Reshaping a nanobody against an SRPBCC domain protein

The target was an SRPBCC domain-containing protein from Chitinophagaceae, possibly one domain of a longer chain. The binder was a 118-residue nanobody, numbered here sequentially rather than by an antibody scheme.

Target sequence: MIVKTIFQEVIFNKVKASTLFELYTDPIQHEAATGAAAIISGRLGEPFNLYNGFCFGENIDLKVNQLIIQSWRTDGWPEGFDDSVVVIKLIEQDENTLLYLTHANVPSALAASLHNGWHQFYWNKWKAYLQIKNSSGT

Starting nanobody: QVQLQESGGGLVQAGGSLRLSCAASAAISLSKAVGWYRQAPGKERAAAAAANSYGSAAAADSVKGRFTISRDNAKNTVYLQMNSLKPEDTAVYYCAASKPGSPGYGYWGQGTQVTVSS

Computed backbone of the complex, before any changes:
């Protein structure tokens, strides 16, 4: 059983950590930003189901506006592999927010696609969504 | 291809119960991720309840404690038990199931109307 860890650092210019935290943990905002249905909350131990059921797991730990830790797997997860672990850490730097992603215990066969998927389905979607909101003066 | 078929919708008084069924064709496995979604008048479609492939279930906050997703593998059917229904639960309810090799749900039903009167 070969596993890999995905590491990403993403800067969100002129975005508060609370904004990103809510984009992930508020199901209405999650769907608005990604275009995909979500069941999720900011509560410990609760299961989530994201991207129309593509990925799911449970909240392991949460620190408001700072940290999200989840057990995590996709539909079609390779047999015999344990759940992966997703860690999202948010650090405000002046008016910007730095997002650190650590996605550990990923089956090696999925690592490249999931690495690209975080950018394609989350960070790029979030940046486009937030750019539209800022353009409308709100 | 008709792959998922919902039934059990209808008109019910507030406080009542309904059980929705979603029968899958033999070609579709319901042992993977499944879910129930709803679209109320004038609102976007939202997830109501979902179950993952390893047995955990999730429900939206608005229905938590009232709606329960379950499945019967022998009948290749997934259910939504809806208790203590409220007028705000009025919506078209859709079942969805994962499709191998697809991100998210690849199979969707046609929907069944649930109307809750006060």
């Amino acid at each position: 059983m070969i596993v890999k860890t995905i590491f990403q650092e993403v800067i969100f210019n002129k975005v508060k950590a609370s904004t990103l935290f809510e984009l992930y943990t508020d199901p209405i905002q999650h769907e608005a930003a990604t275009g995909a249905a979500a069941i999720i909350s900011g509560r410990l131990g609760e299961p989530f189901n994201l991207y129309n059921g593509f990925c799911f797991g449970e909240n392991i730990d949460l620190k408001v506006n700072q940290l999200i830790i989840q057990s995590w797997r996709t539909d079609g997860w390779p047999e015999g592999f344990d759940d992966s672990v997703v860690v999202i850490k948010l650090i405000e730097q002046d008016e910007n927010t730095l997002l650190y992603l650590t996605h550990a215990n990923v089956p090696s066969a999925l690592a490249a696609s999931l690495h690209n998927g975080w950018h394609q389905f989350y960070w790029n979607k979030w940046k486009a969504y937030l750019q539209i909101k800022n353009s409308s003066g709100t | 291809q008709v792959q998922l078929q919902e039934s059990g919708g209808g008109l019910v008084q507030a406080g009542g119960s309904l059980r929705l069924s979603c029968a899958a064709s033999a070609a579709i496995s319901l042992s993977k991720a499944v879910g129930w979604y709803r679209q109320a008048p004038g609102k976007e479609r939202a997830a109501a309840a979902a179950a993952n492939s390893y047995g955990s279930a999730a429900a939206a906050d608005s229905v938590k404690g009232r709606f329960t997703i379950s499945r019967d593998n022998a009948k290749n059917t997934v259910y939504l038990q809806m208790n203590s229904l409220k007028p705000e639960d009025t919506a078209v309810y859709y079942c969805a199931a994962s499709k191998p090799g697809s991100p998210g749900y690849g199979y969707w039903g046609q929907g069944t109307q649930v109307t809750v009167s006060s």

The target's site combined strand residues such as Ile39, Pro47, Asn49, Phe54, Phe56 and Arg73, loop residues including Tyr51, Asn52, Gly53 and Asp75, and the helical Phe121. All structures and outcomes were computed, not measured, with each change judged by how a model rated the interface. A script chose the mutations, applying each set to the best design so far, the baseline.

The first step was A58D/G104L. Binder Ala58, in CDR2, lay against target Ile39 and Pro47, while Gly104, in CDR3, skimmed the target from Tyr51 to Phe54. The variant was predicted to bind worse and was dropped. The model could not place it reliably. A charge on a nonpolar patch or added bulk at the glycine could each have been responsible.

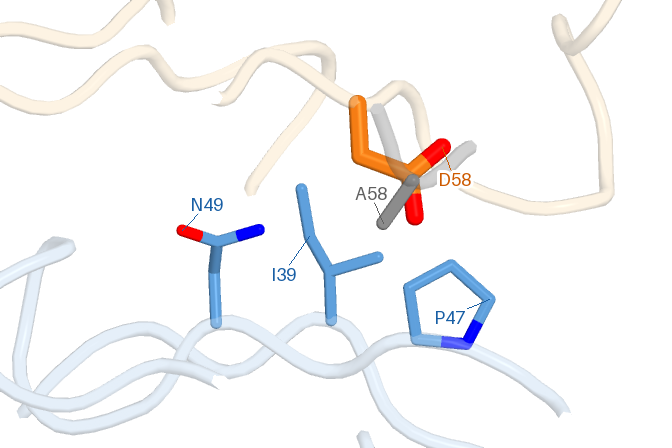
A58D near target Ile39, Pro47 and Asn49, with the old side chain gray, the new one orange and target residues blue. The close-ups each come from a single predicted structure, whose polar contacts are dashed; the description keeps to bonds found in a majority of the models.

S53V/P103E altered binder Ser53 in CDR2, which grazed target Phe56, and Pro103 in CDR3, which rested on target Phe54. The predicted effect was negative, so the baseline stayed. No dependable pose emerged, though glutamate would plausibly be a poor partner for an aromatic face.

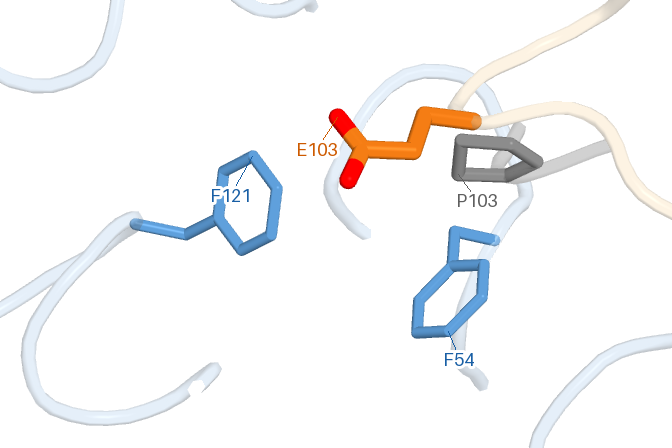
P103E beside target Phe54 and Phe121, with the variant laid onto the earlier pose.

Next came Y54R/S98N. Binder Tyr54 in CDR2 packed against target Phe56 and Arg73, and Ser98 in CDR3 hydrogen-bonded to target Asp75. This pair was predicted to strengthen binding and became the baseline. Arg54 kept the packing and added a salt bridge to target Asp83, perhaps outweighing repulsion from Arg73. Binder Asn98 only brushed Asp75, whose hydrogen bond passed to binder Ser53.

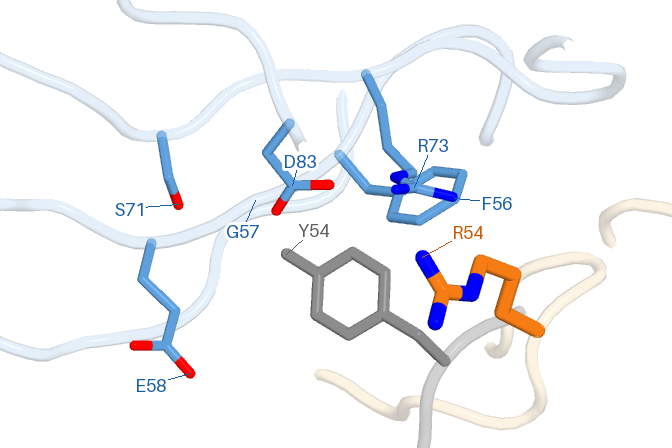
Y54R among target Phe56, Arg73 and Asp83.

S53G/R54Y removed that serine's hydroxyl, along with the binder arginine bridging to target Asp83. The design was predicted to bind more weakly and was set aside. Binder Gly53 made no lasting contact, and the restored tyrosine engaged target Asp75 and Gly76 instead of Phe56 and Arg73. Losing the earlier contacts probably cost more than the new ones returned.

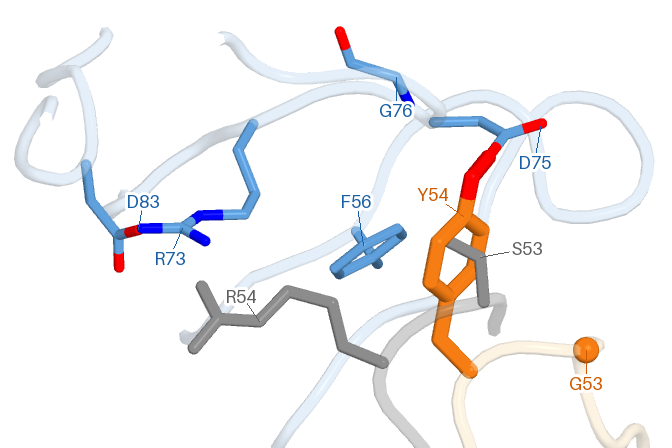
S53G/R54Y with target Phe56, Arg73, Asp75, Gly76 and Asp83.

In A33F/G104F, the binder's CDR1 Ala33 had sat against target Gly53, and its Gly104 had lightly touched target Asn52. These mutations were predicted to weaken binding, and neither was kept. Phe33 covered target Asn49, Asn52 and Gly53, and Phe104 reached target Phe121, but binder Ser53 lost its bond to Asp75. The rings may have disturbed a close fit.

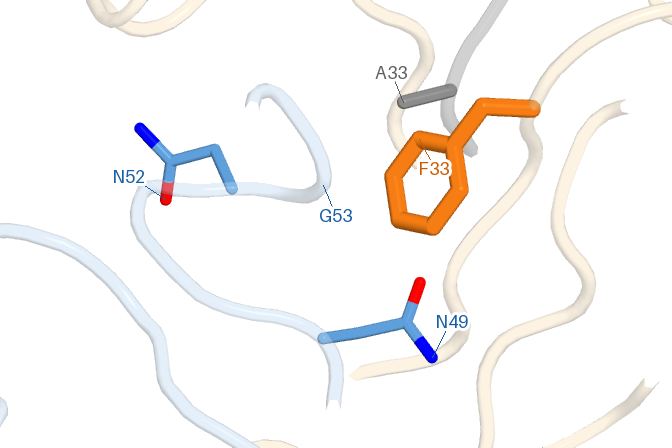
A33F against target Asn49, Asn52 and Gly53.

A59Y/P103R changed binder Ala59, at the edge of target Ile39, and Pro103, by then lying on target Tyr51 and Phe121. The result was predicted to bind more tightly and was carried forward. Tyr59 remained peripheral, while Arg103 lay on target Phe54 and Phe121, as arginine often does on aromatic rings. Binder Tyr105 also regained a backbone hydrogen bond with target Asn52. Neither mutation could be credited alone.

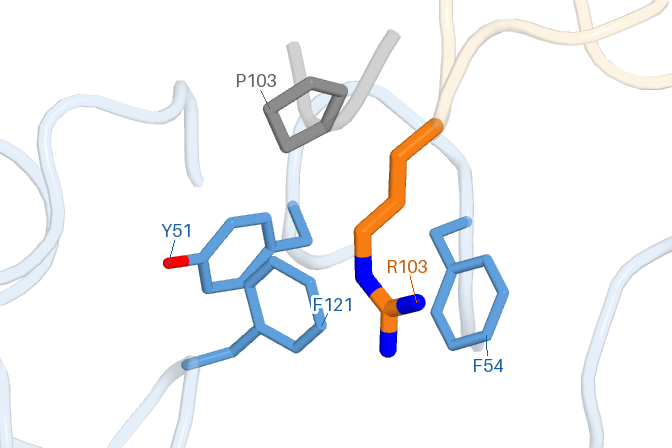
P103R with target Tyr51, Phe54 and Phe121.

K32N/A58S/R103P followed. Binder Lys32 leaned on target Asp75, Ala58 on target Ile39, Pro47 and Phe48, and Arg103 on target Phe54 and Phe121. The variant was predicted to bind far worse and was discarded. Asn32 and Pro103 kept their predecessors' partners, but Ser58 retained only Ile39. A hydroxyl may suit that nonpolar patch poorly, and removing a positive charge beside Asp75 may also have hurt.

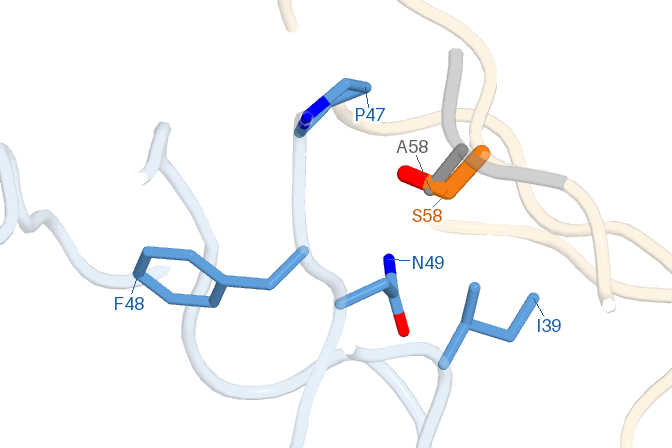
A58S near target Ile39, Pro47 and Phe48.

A33G/R103P took the binder's Arg103 off the same phenylalanines and trimmed its Ala33, which now lay on target Asp75 and bonded to it through the backbone. Here the predicted effect was positive, giving a new baseline. Gly33 scarcely met Asp75 and Pro103 kept Phe54, while binder Tyr37 and Trp108 settled against target Asn52. Glycine may have allowed closer seating, and the proline alone seemed unlikely to explain the previous step's loss.

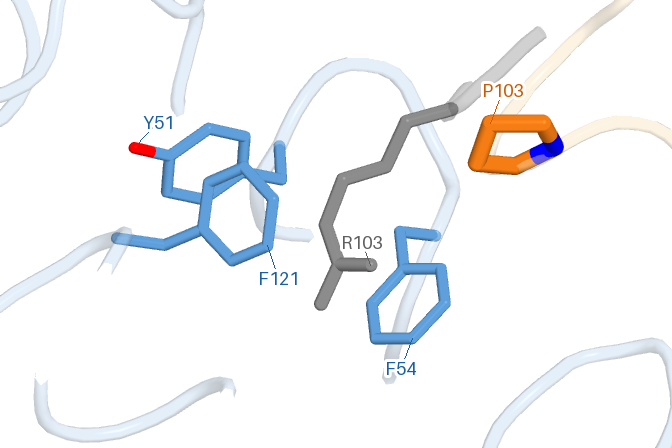
R103P beside target Tyr51, Phe54 and Phe121.

G104E/Y105F addressed neighbors in CDR3. Binder Gly104 skirted target Tyr51 through Phe54. Tyr105 hydrogen-bonded to target Asn49, paired backbones with target Asn52, and packed on that residue and Gly53. The pair was predicted to weaken binding greatly and was rejected. Phe105 kept only the packing on Asn52, which Glu104 hardly reached. Binder Asn98 gained bonds to this target loop, but binder Tyr37 and Trp108 left it, suggesting an unfavorable rearrangement.

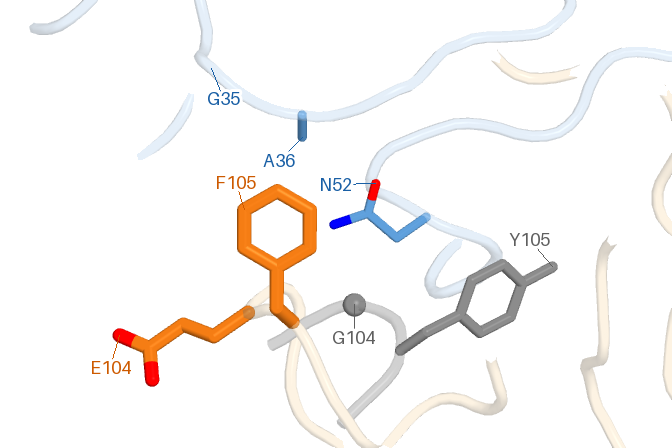
G104E/Y105F near target Gly35, Ala36 and Asn52, with the old binder laid onto the new pose.

L30G/S53T involved binder Leu30, which had no stable target contact, and Ser53, now only grazing target Phe56 and Asp75. Predicted binding was essentially unchanged, and the baseline stood. Gly30 stayed clear, Thr53 packed on Phe56, and binder Asn98 bonded to Asp75, all without evident net benefit.

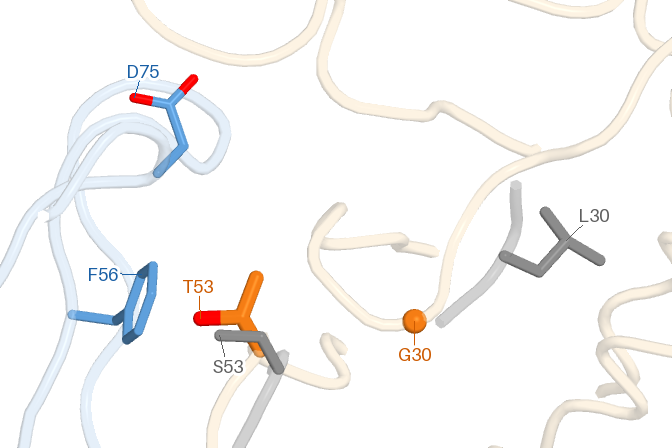
L30G/S53T with target Phe56 and Asp75.

N52I/S53A replaced the same serine and binder Asn52, which rested on target Phe56. This design was predicted to bind about as well and was not adopted. Ile52 lost steady contact, but Ala53 took over at Phe56, an apparently even trade amid some shuffling of framework contacts.

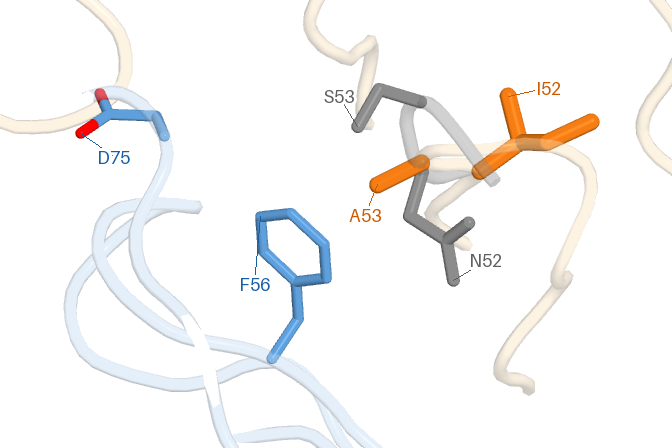
N52I/S53A with target Phe56 and Asp75.

S53T/A57T/Y105E combined that marginal serine with binder Ala57, at the fringe of target Pro47, and Tyr105, which engaged target Asn49, Asn52 and Gly53. The variant was predicted to bind better and became the baseline. Glu105 gave up nearly all the tyrosine's contacts, and Thr57 remained marginal. However, Thr53 packed on target Asp75, and binder Asn98 bonded to Asp75 and the backbone of target Gly53, which may have compensated. Since Tyr105 proved dispensable, G104E became the likelier cause of the loss with G104E/Y105F.

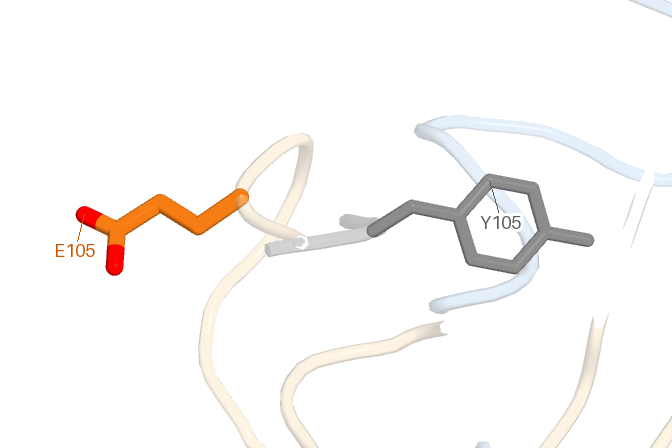
Y105E, with the old binder laid onto the new pose and no target residue close enough to draw.

Y59L/P100F changed two light contacts, binder Tyr59 with target Ile39 and CDR3 Pro100 with target Asp75. It was predicted to bind more weakly and went no further. Leu59 stayed peripheral and Phe100 covered target Asp75 and Gly76, but hydrogen bonds from binder Asn98 to target Gly53 and from binder Gly104 to target Asn52 disappeared. The ring may have pulled CDR3 out of register.

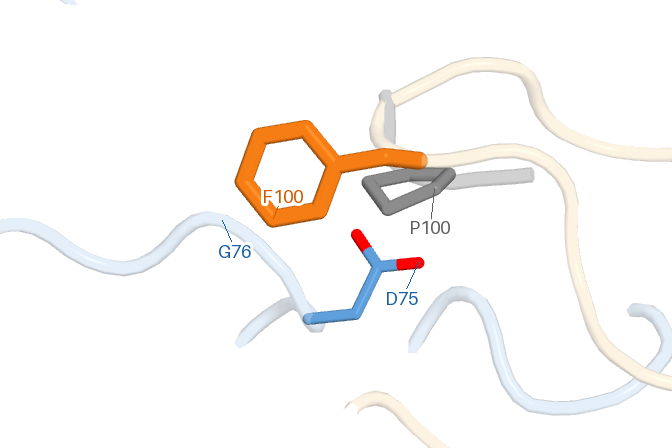
P100F against target Asp75 and Gly76.

R54M/S102R exchanged binder Arg54, which lay on target Phe56 and Arg73 and paired with Asp83, and CDR3 Ser102, which brushed target Phe54. These mutations were predicted to strengthen binding and were kept. Methionine preserved the packing, losing both the salt bridge and the repulsion from Arg73. A long, flexible side chain may thus have mattered more than charge. Arg102 remained marginal, so contacts did not explain any contribution from it.

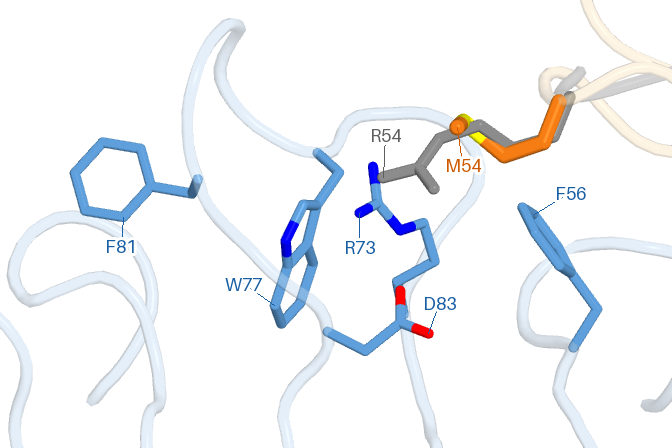
R54M among target Phe56, Arg73, Trp77, Phe81 and Asp83.

With T57S/G104W, binder Thr57 had just reached target Pro47, while the backbone of Gly104 had hydrogen-bonded to target Tyr51 and Asn52. The predicted effect was strongly negative, and the baseline held. Ser57 changed little. Trp104 found target Phe121 but lost the backbone bonds, and binder Thr53, Pro100 and Gly101 lost their hold on target Asp75. As with the other replacements at 104, a side chain probably obstructed the close approach that glycine allowed.

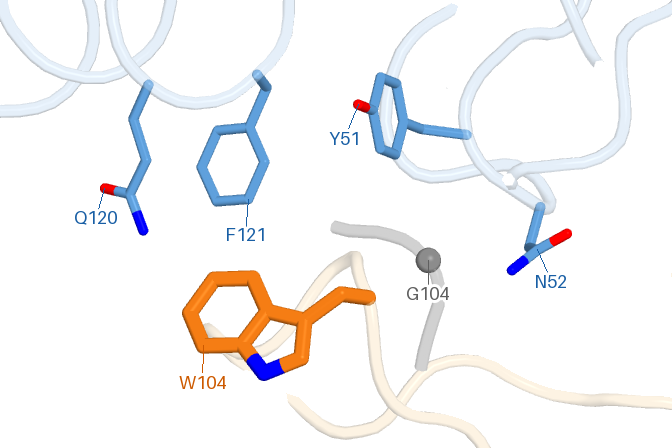
G104W with target Tyr51, Asn52, Gln120 and Phe121.

A50Y/N98H enlarged binder Ala50, a CDR2 residue against target Asn49, and Asn98, which linked target Gly53 and Asp75. The design was predicted to bind much more weakly and was dropped. It had no trustworthy pose, so crowding at either position remained only a guess.

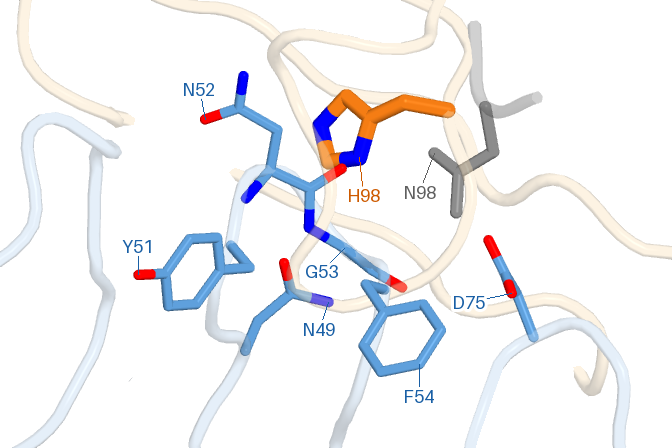
N98H near target Asn52, Gly53, Phe54 and Asp75, with the variant laid onto the earlier pose.

The best design was the baseline established by R54M/S102R, differing from the start by A33G/S53T/Y54M/A57T/A59Y/S98N/S102R/Y105E. It was predicted to bind far better than the starting nanobody, with a confidently modelled interface.

Final nanobody: QVQLQESGGGLVQAGGSLRLSCAASAAISLSKGVGWYRQAPGKERAAAAAANTMGSTAYADSVKGRFTISRDNAKNTVYLQMNSLKPEDTAVYYCAANKPGRPGEGYWGQGTQVTVSS

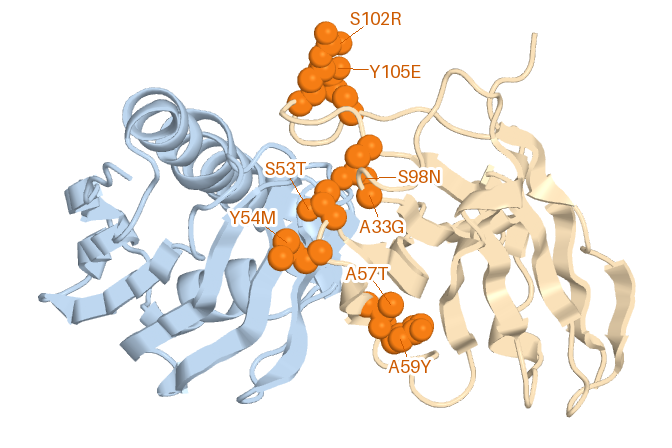
The final complex, with the target pale blue, the binder pale orange and side chains that differ from the start as orange spheres.

For this target, the predictions favored a CDR3 fitted closely against the loops. Binder Gly104 offered its backbone to target Tyr51 and Asn52, and binder Asn98 bridged target Gly53 and Asp75, with binder Thr53, Pro100 and Gly101 also gathered around that aspartate. Binder position 103 accepted proline or arginine against target Phe54 and Phe121, and position 54 did best with a long, flexible side chain over target Phe56 and Arg73. Small alanines at binder positions 50 and 58 suited target Asn49 and the Ile39/Pro47 patch. In the framework, Tyr37 and Ala47 supplied packing, while Asp61 and Lys64 paired with target Arg43 and Glu46, respectively, though none of these was varied.

The predictions argued against any side chain at binder position 104, polar replacements at 58, glutamate at 103, and rings at 33, 50, 98 or 100. Every mutation came with others, so these preferences are inferences, best supported at 104, where all four replacements appeared in designs predicted to bind worse.